# Tuning an antibody Fv against a cysteine methyltransferase

The target was a cysteine methyltransferase from the Terrabacteria group. The site comprised a helix bearing both charged and hydrophobic side chains, with neighbouring loops and strands.

Target sequence: MTFDEAVYSYLLTVPKGRVVTYGMIALAIGHPRAARRVGSALHRNPRPGEIPCHRVVNREGRLAPAFAFGGQRVQADLLLSEGVPSSERDGLLFVDLNEYLWRP

Starting Fv: VH: EVQLVESGGGLVQPGGSLRLSCAASGFTFDSAYVHWVRKAPGKGLEWVARILIGFGLARYADSVKGRFTISADTSKNTAYLQMNSLRAEDTAVYYCSRTTKTISSAMAYWGQGTLVTVSS VL: DIQMTQSPSSLSASVGDRVTITCRASQDVQSWLAWYQEKPGKAPKLLIYSASKLQSGVPSRFSGSRSGTDFTLTISSLQPEDFATYYCQQSSILSDTFGQGTKVEIK

Predicted complex (target, then binder):
């Protein structure tokens, strides 16, 4: 199983209405220091819409300004359709992790 | 070259239905918004609907909710607008338009439009 | 729905003039605002996105700015080909809304 495949396999377990962080994925797949590499794997997502890369935020709940499928606005649209609102601070979008963080 | 070509416009009676098509070429039909925008006689541009290609997420203007349905068939590089329960005020030139992967908030590409006339 | 109030509805100007068109949003739309040019018989053309960013291939005489919910399109030196109707468009997460349009006529 490649690094990317491990990332995608983990993401398929994250339910609608919840988010996870890059670091949580990295830890769960056995590469706890590879959060940036998780970001690269999400950028290469071969099945957007099936593999829910839009459910991944940073440790502060920040959406990805460079979200590969149309930037943070597209990510926010997808999250809102799943009941996860975002709020704006200084041109960036954030999810409330206290409410929406997935803890399997 | 990215091109969008609308079709399916015509004359229809009030209460009738039409299906518009937006055929795309010069790009893979993925990860972008496709919009329908209309321009009624003597009026400005009015946003109608959008769909996020690849994800299928659709949103509608209040004026068309429940009557219009936007969809896409990625195997045919085509988006559709199914218009039901048509009214005289739906008479307009209908454009399809598209964002890019990097500019999701603005419609970079436009078709030439197709005329829909709703009249008895 | 977010209301976009565009002004003026029309104006006349001479070649070389500085032209300013404004749009006001009824609520915060952040910087998710675009400007379009429409000429008779042709589809709209994107000029400015994200409030102030110039679309590829658009002359540098066009510029956009934002102050809160107020947005401005400026043409620094009007050219004969700039005779057109201009629209602002907000692109919030839930919807998109156009302003009413501003017709620019060349004297």
């Amino acid at each position: 199983m490649t690094f990317d495949e491990a990332v995608y396999s983990y993401l398929l377990t994250v339910p609608k209405g919840r988010v996870v962080t890059y670091g949580m994925i990295a830890l769960a797949i056995g590469h706890p220091r590879a959060a940036r590499r998780v970001g690269s794997a999400l950028h290469r997502n071969p099945r957007p819409g099936e593999i829910p890369c839009h459910r991944v935020v940073n440790r502060e709940g920040r959406l990805a300004p460079a979200f590969a499928f149309g930037g943070q606005r597209v990510q926010a649209d997808l999250l809102l359709s799943e009941g996860v609102p975002s709020s704006e601070r200084d041109g960036l979008l954030f999810v409330d992790l206290n409410e929406y963080l997935w803890r399997p | 070259e990215v091109q969008l070509v609308e079709s399916g416009g015509g004359l229809v009676q009030p209460g009738g239905s039409l299906r518009l098509s937006c055929a795309a070429s010069g790009f893979t039909f993925d990860s972008a918004y496709v919009h329908w925008v209309r321009k009624a006689p003597g009026k400005g541009l009015e946003w109608v609907a959008r769909i996020l290609i690849g994800f299928g997420l659709a949103r509608y203007a209040d004026s068309v909710k429940g009557r219009f349905t936007i969809s896409a068939d990625t195997s045919k590089n085509t988006a559709y607008l199914q218009m039901n329960s048509l009214r005289a005020e739906d008479t307009a030139v209908y454009y399809c338009s598209r964002t890019t992967k990097t500019i999701s908030s603005a419609m970079a590409y436009w078709g030439q439009g197709t005329l829909v006339t709703v009249s008895s | 729905d977010i209301q976009m109030t565009q002004s003026p509805s029309s104006l006349s100007a001479s070649v070389g003039d500085r032209v300013t068109i404004t749009c006001r949003a009824s609520q915060d739309v952040q910087s998710w605002l675009a400007w379009y040019q429409e000429k008779p018989g042709k589809a709209p053309k994107l000029l400015i996105y994200s409030a102030s960013k110039l679309q590829s291939g658009v002359p540098s005489r066009f510029s956009g700015s934002r102050s809160g919910t107020d947005f401005t399109l400026t043409i620094s030196s009007l050219q004969p080909e700039d005779f057109a109707t201009y629209y602002c468009q907000q692109s919030s997460i839930l919807s998109d809304t156009f302003g009413q349009g501003t017709k620019v006529e060349i004297k």

Numbering is sequential along each chain, not by an antibody scheme. Binder residues are marked heavy or light, and all others are the target's.

At the start, the heavy chain covered Pro48, Gly49 and Phe69 in the loops and Val74, Asp77 and Leu78 on the helix. The light chain gathered around Arg73 and reached toward Glu88. Every structure and outcome here came from computation, with no assay behind it.

## 1. Heavy Y33N + light S91Y

The first change was heavy Y33N + light S91Y, and the predicted hold on the target became far looser. Heavy Tyr33 in CDR-H1 had rested on Val74 and hydrogen-bonded to Asp77, while light Ser91 in CDR-L3 had hydrogen-bonded to Arg73. The variant could not be placed reliably. Asparagine may have fallen short of the helix, or tyrosine may have crowded Arg73.

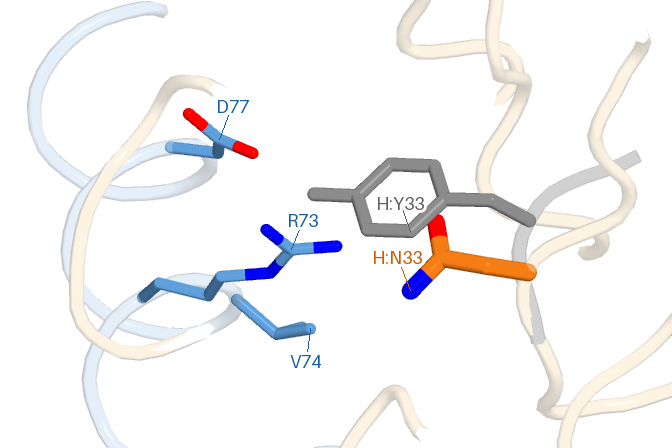
Heavy Y33N near Arg73, Val74 and Asp77, with the old side chain gray, the new one orange and target residues blue. Here and below, any dashes link polar atoms that lie close in one sampled model; the text counts only contacts that most of the models share.

## 2. Heavy L57F + light S92Y

Next came heavy L57F + light S92Y, which greatly worsened predicted binding. Heavy Leu57 in CDR-H2 had lain along Asp77, Leu78 and Ser81, and the backbone of light Ser92 had hydrogen-bonded to Arg73. The added rings may have been too bulky, but no dependable structure emerged to show it.

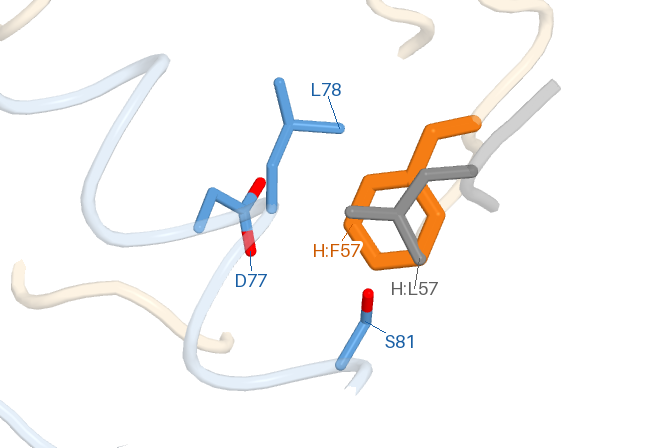
Heavy L57F beside Asp77, Leu78 and Ser81.

## 3. Heavy S31Y

The binder with heavy S31Y was predicted to outbind the baseline. Serine at this CDR-H1 position had touched only Phe69, whereas tyrosine also reached Pro48. Aromatic rings sit well against proline and phenylalanine, which probably outweighed the loss of a hydrogen bond from heavy Ser104 to the Gly70 backbone. The mutation was carried forward.

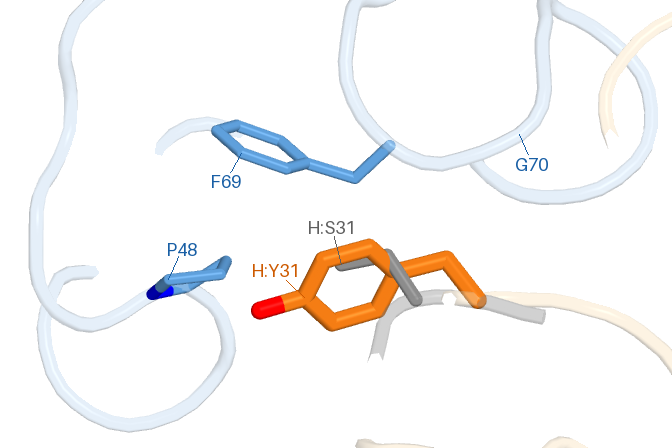
Heavy S31Y with Pro48, Phe69 and Gly70.

## 4. Heavy F55L + heavy S104V

In silico, the affinity of the heavy F55L + heavy S104V variant fell far below the baseline. Heavy Phe55 in CDR-H2 had spanned Pro48, Gly49, Phe69 and Leu78, but leucine kept only Pro48 and Leu78. In CDR-H3, heavy Val104 leaned on Arg73, which serine had only grazed. Reduced loop coverage was a plausible cause, though the mutations were not separated.

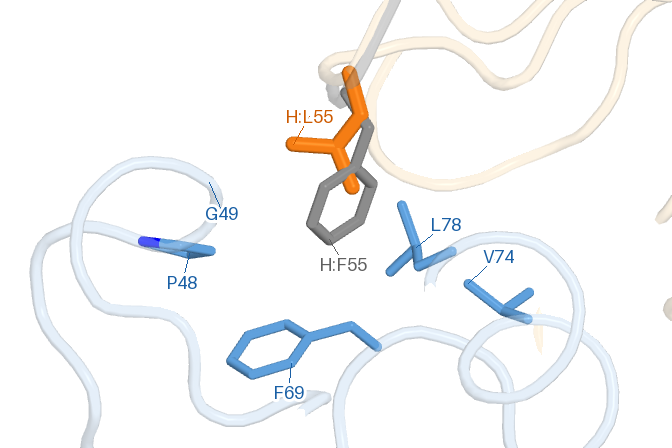
Heavy F55L among Pro48, Gly49, Phe69, Val74 and Leu78.

## 5. Heavy F55Y

Heavy F55Y rendered the binder less potent than the baseline in predicted binding. Tyrosine retained Pro48, Gly49 and Leu78 but lost Phe69. Its hydroxyl was perhaps awkward to accommodate in this largely nonpolar patch, shifting the ring.

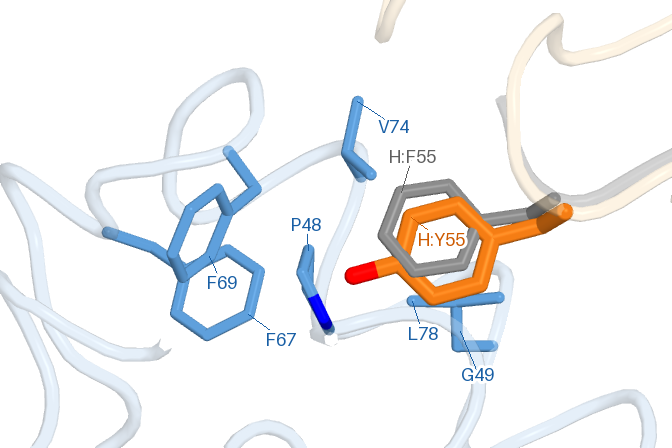
Heavy F55Y with Pro48, Gly49, Phe69 and Leu78.

## 6. Heavy Y31I + heavy Y33W

Judged against the baseline, heavy Y31I + heavy Y33W had a far looser modelled hold. No trustworthy arrangement of the complex was found. Isoleucine removed the ring that had met Pro48 and Phe69, and tryptophan replaced the Asp77-bonding phenol with something larger. Either could have been responsible.

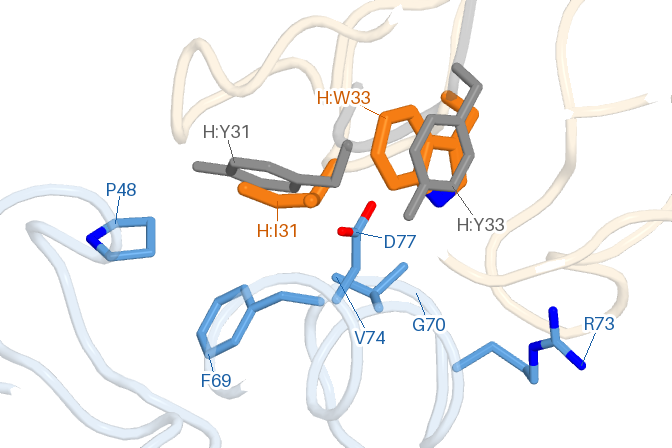
Heavy Y31I + heavy Y33W near Pro48, Phe69, Val74 and Asp77.

## 7. Heavy Y33D + heavy K101R

With heavy Y33D + heavy K101R, the computed grip was much weaker. Heavy Lys101 had only brushed Ala68 and Gly70, so suspicion fell on heavy Asp33, which would put a negative charge near Asp77. The variant's placement was too uncertain to confirm this.

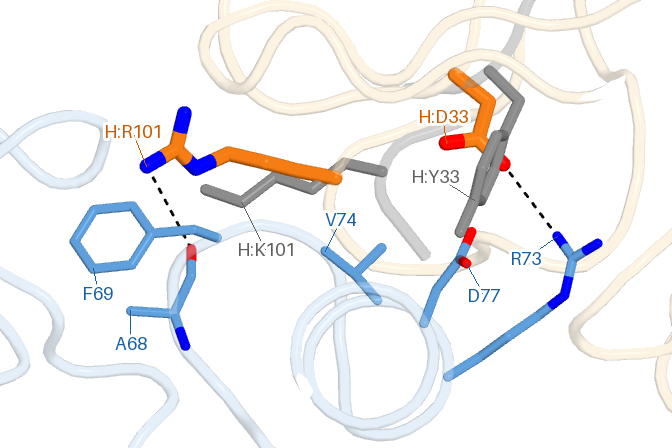
Heavy Y33D + heavy K101R near Ala68, Phe69, Val74 and Asp77.

## 8. Heavy Y31F + heavy Y33S

The pairing heavy Y31F + heavy Y33S sharply worsened modelled binding. Heavy Phe31 preserved the Pro48 and Phe69 contacts, but heavy Ser33 made no lasting contact. New packing of heavy Leu52 against Asp77 and heavy Phe55 against Val74 did not compensate. Losing heavy Tyr33 was the likelier cause, consistent with its other replacements.

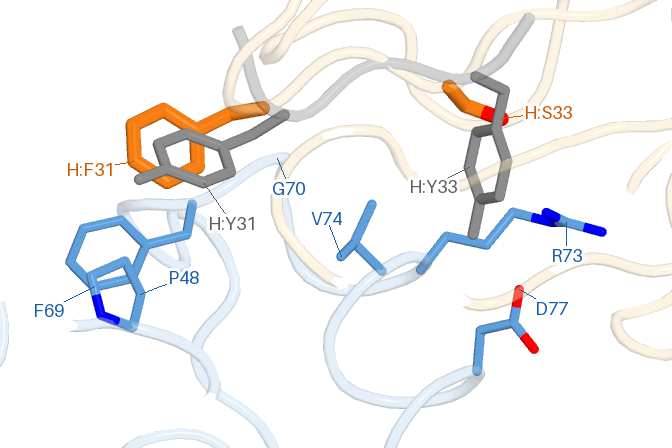
Heavy Y31F + heavy Y33S with Pro48, Phe69, Val74 and Asp77.

## 9. Heavy L57S + light Q30W

The binder with heavy L57S + light Q30W roughly matched the baseline in predicted affinity and was not kept. Light Trp30 in CDR-L1 spread over target Ser86, Glu88 and Leu93, where glutamine had met only Glu88. Heavy Ser57, however, nearly let go of the helix.

Elsewhere, heavy Tyr31 and heavy Tyr33 gained hydrogen bonds to the target backbone, while light Ser91 lost Arg73 and heavy Leu52 lost Leu78. Gains and losses apparently cancelled.

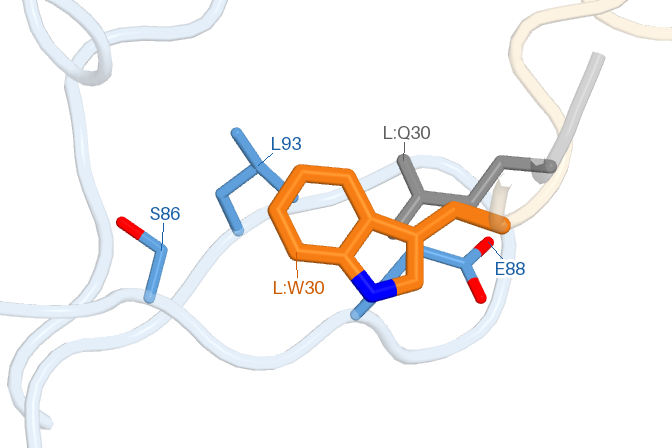
Light Q30W beside target Ser86, Glu88 and Leu93.

## 10. Heavy R50K + light I93L

The computed affinity of heavy R50K + light I93L improved over the baseline, and both mutations were kept. Heavy Arg50 in CDR-H2 had formed a salt bridge with Asp77 but sat close to the positive Arg73. Lysine engaged neither. Light Leu93 in CDR-L3 touched Ala76, Asp77 and Leu80, as isoleucine had, and the Val74 contact passed from heavy Tyr33 to heavy Phe55. Relief of repulsion may have outweighed the lost salt bridge, although a better leucine fit could also have contributed.

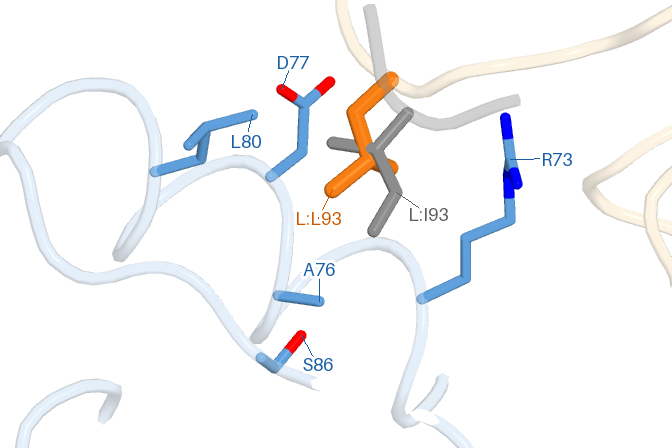
Light I93L with Arg73, Ala76, Asp77 and Leu80.

## 11. Heavy Y31Q

Heavy Y31Q was predicted to make the binder less potent at binding. Both glutamine and the baseline's tyrosine touched Phe69. Heavy Phe55 lost Val74, while heavy Ser104 gained a hydrogen bond to Arg73. A flexible amide was presumably a poorer partner for Phe69 than a ring.

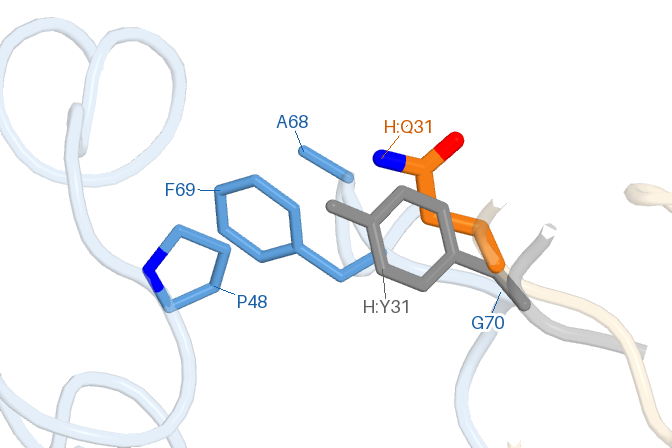
Heavy Y31Q near Pro48, Ala68, Phe69 and Gly70.

## 12. Heavy Y31M + heavy S105T

Relative to the baseline, heavy Y31M + heavy S105T had a looser predicted hold. Methionine reached both Pro48 and Phe69, and threonine kept the serine's contact with Arg73, so the local contacts did not explain the decline. Farther away, heavy Phe55 lost Val74 and light Leu94 lost Leu80.

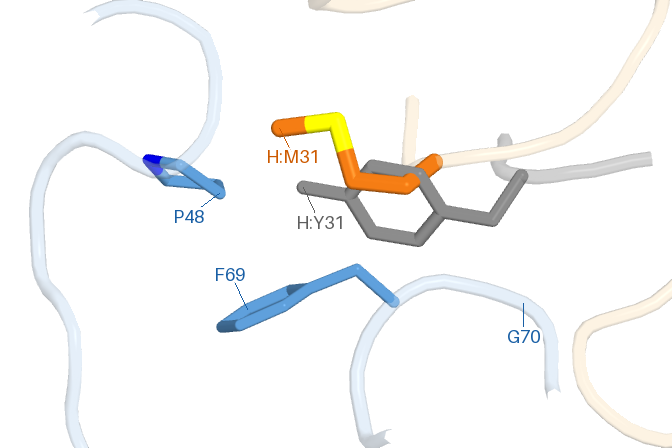
Heavy Y31M beside Pro48, Phe69 and Gly70.

## 13. Heavy T99S + light Q30R

The change heavy T99S + light Q30R tightened the modelled hold, giving a new baseline. Light Gln30 had only skimmed Ser86, Ser87 and Glu88, whereas arginine hydrogen-bonded to the Ser86 backbone. Its charge may also have suited nearby Glu88, though no salt bridge appeared. Heavy position 99 in CDR-H3 had no steady contact before or after, but an indirect effect on the loop remained possible.

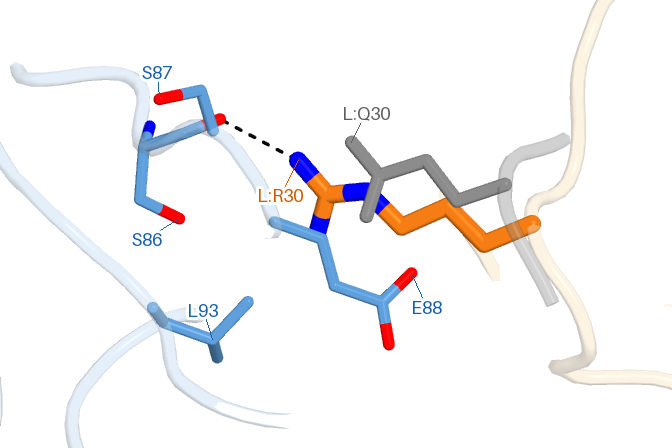
Light Q30R with target Ser86, Ser87, Glu88 and Leu93.

## 14. Heavy F55Y + heavy S105Y

Then came heavy F55Y + heavy S105Y, which worsened predicted binding. Heavy Tyr105 lay more fully against Arg73, and light Leu93 gained helix contacts as light Leu94 shed some. Heavy Tyr55 again missed Phe69, suggesting the same problem as in trial 5.

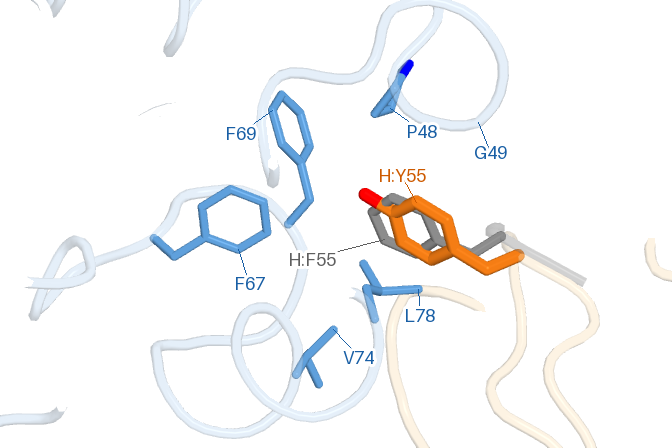
Heavy F55Y among Pro48, Gly49, Phe69, Val74 and Leu78.

## 15. Heavy Y31S

The binder with heavy Y31S fell far short of the baseline in computed affinity. This reversion kept Phe69 but gave up Pro48. Heavy Phe55 also lost Val74, and contacts around Arg73 and Asp77 were reshuffled. As a single mutation, it showed that the tyrosine still mattered after the intervening changes.

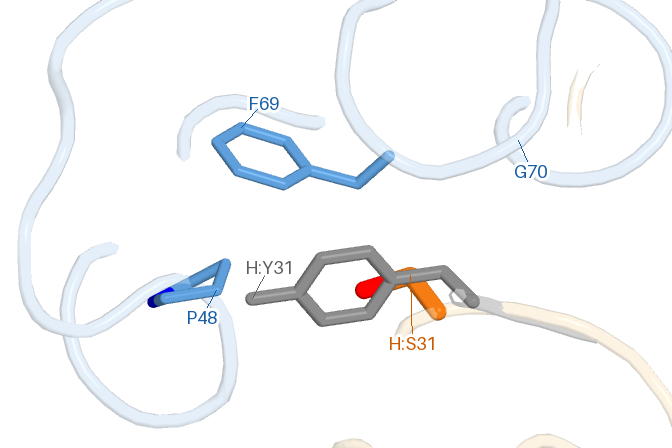
Heavy Y31S near Pro48, Phe69 and Gly70.

## 16. Heavy Y31A + light S91T

In silico, affinity with heavy Y31A + light S91T declined steeply from the baseline. Alanine, like serine, reached Phe69 but not Pro48. Light Thr91 bonded to Arg73 through its backbone instead of its side chain. Heavy Arg59 gained a salt bridge to Asp77, while light Leu94 lost Asp77 and Ser81. Given trial 15, the missing ring could have accounted for much of the drop.

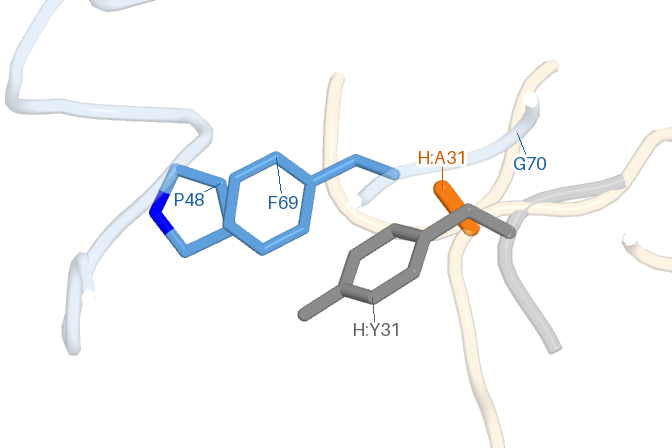
Heavy Y31A with Pro48, Phe69 and Gly70.

## 17. Heavy L52F + heavy F55I

Heavy L52F + heavy F55I left the binder far less potent in predicted binding. Heavy Leu52 had nestled against Val74 and Leu78, with heavy Phe55 bridging those residues and the loops. Moving the aromatic bulk probably spoiled this fit, although the variant gave no reliable complex to inspect.

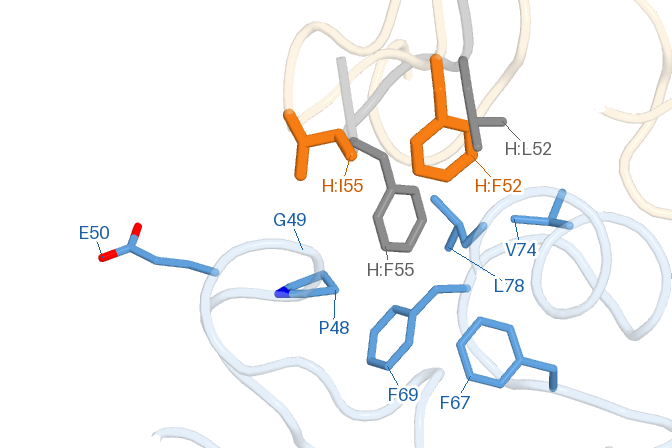
Heavy L52F + heavy F55I, laid onto the earlier design's pose, near Pro48, Phe69, Val74 and Leu78.

## 18. Heavy S104Y

Against the baseline, the modelled hold of heavy S104Y was looser. Tyrosine still rested on Arg73, but the hydrogen bonds to that arginine from the backbone of heavy position 104 and from light Ser91 disappeared. The ring probably disturbed this polar arrangement, and a new contact between heavy Leu57 and Asp77 did not make up for it.

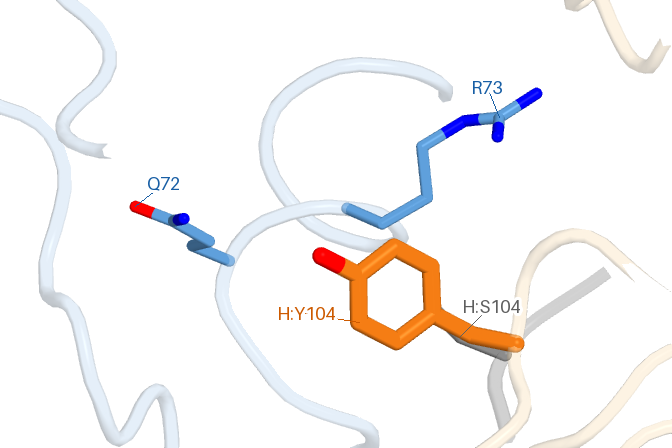
Heavy S104Y beside Gln72 and Arg73.

## The resulting design

The best design came from trial 13 and carried heavy S31Y + R50K + T99S and light Q30R + I93L. It was predicted to bind far better than the start, with a confidently modelled interface.

Final Fv: VH: EVQLVESGGGLVQPGGSLRLSCAASGFTFDYAYVHWVRKAPGKGLEWVAKILIGFGLARYADSVKGRFTISADTSKNTAYLQMNSLRAEDTAVYYCSRSTKTISSAMAYWGQGTLVTVSS VL: DIQMTQSPSSLSASVGDRVTITCRASQDVRSWLAWYQEKPGKAPKLLIYSASKLQSGVPSRFSGSRSGTDFTLTISSLQPEDFATYYCQQSSLLSDTFGQGTKVEIK

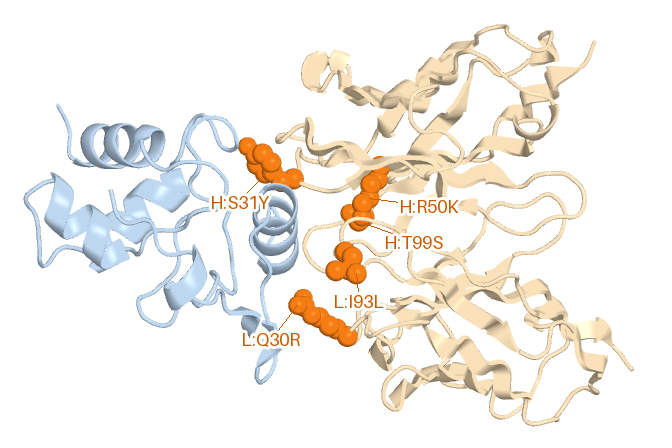
The final complex, with the target pale blue, the binder pale orange and side chains that differ from the start as orange spheres.

## What this target wants

The predictions favored aromatic cover over Pro48 and Phe69, with tyrosine at heavy 31 and phenylalanine at heavy 55, both supported by single mutations. Along the helix, they favored keeping heavy Tyr33 to hydrogen-bond with Asp77 and heavy Leu52 against Val74 and Leu78, though these were changed only in pairs. Heavy Leu57 and light Leu94 completed the helix packing.

Around Arg73, the favored design had small hydrogen-bonding residues, heavy Ser104 and light Ser91, beside the never-varied light Trp32. Paired mutations suggested value in removing arginine from heavy 50 and placing a long hydrogen-bond donor at light 30 to reach Ser86.

The predictions argued against small or flexible side chains at heavy 31, a hydroxyl or an aliphatic replacement at heavy 55, losing heavy Tyr33, and added bulk at heavy 104.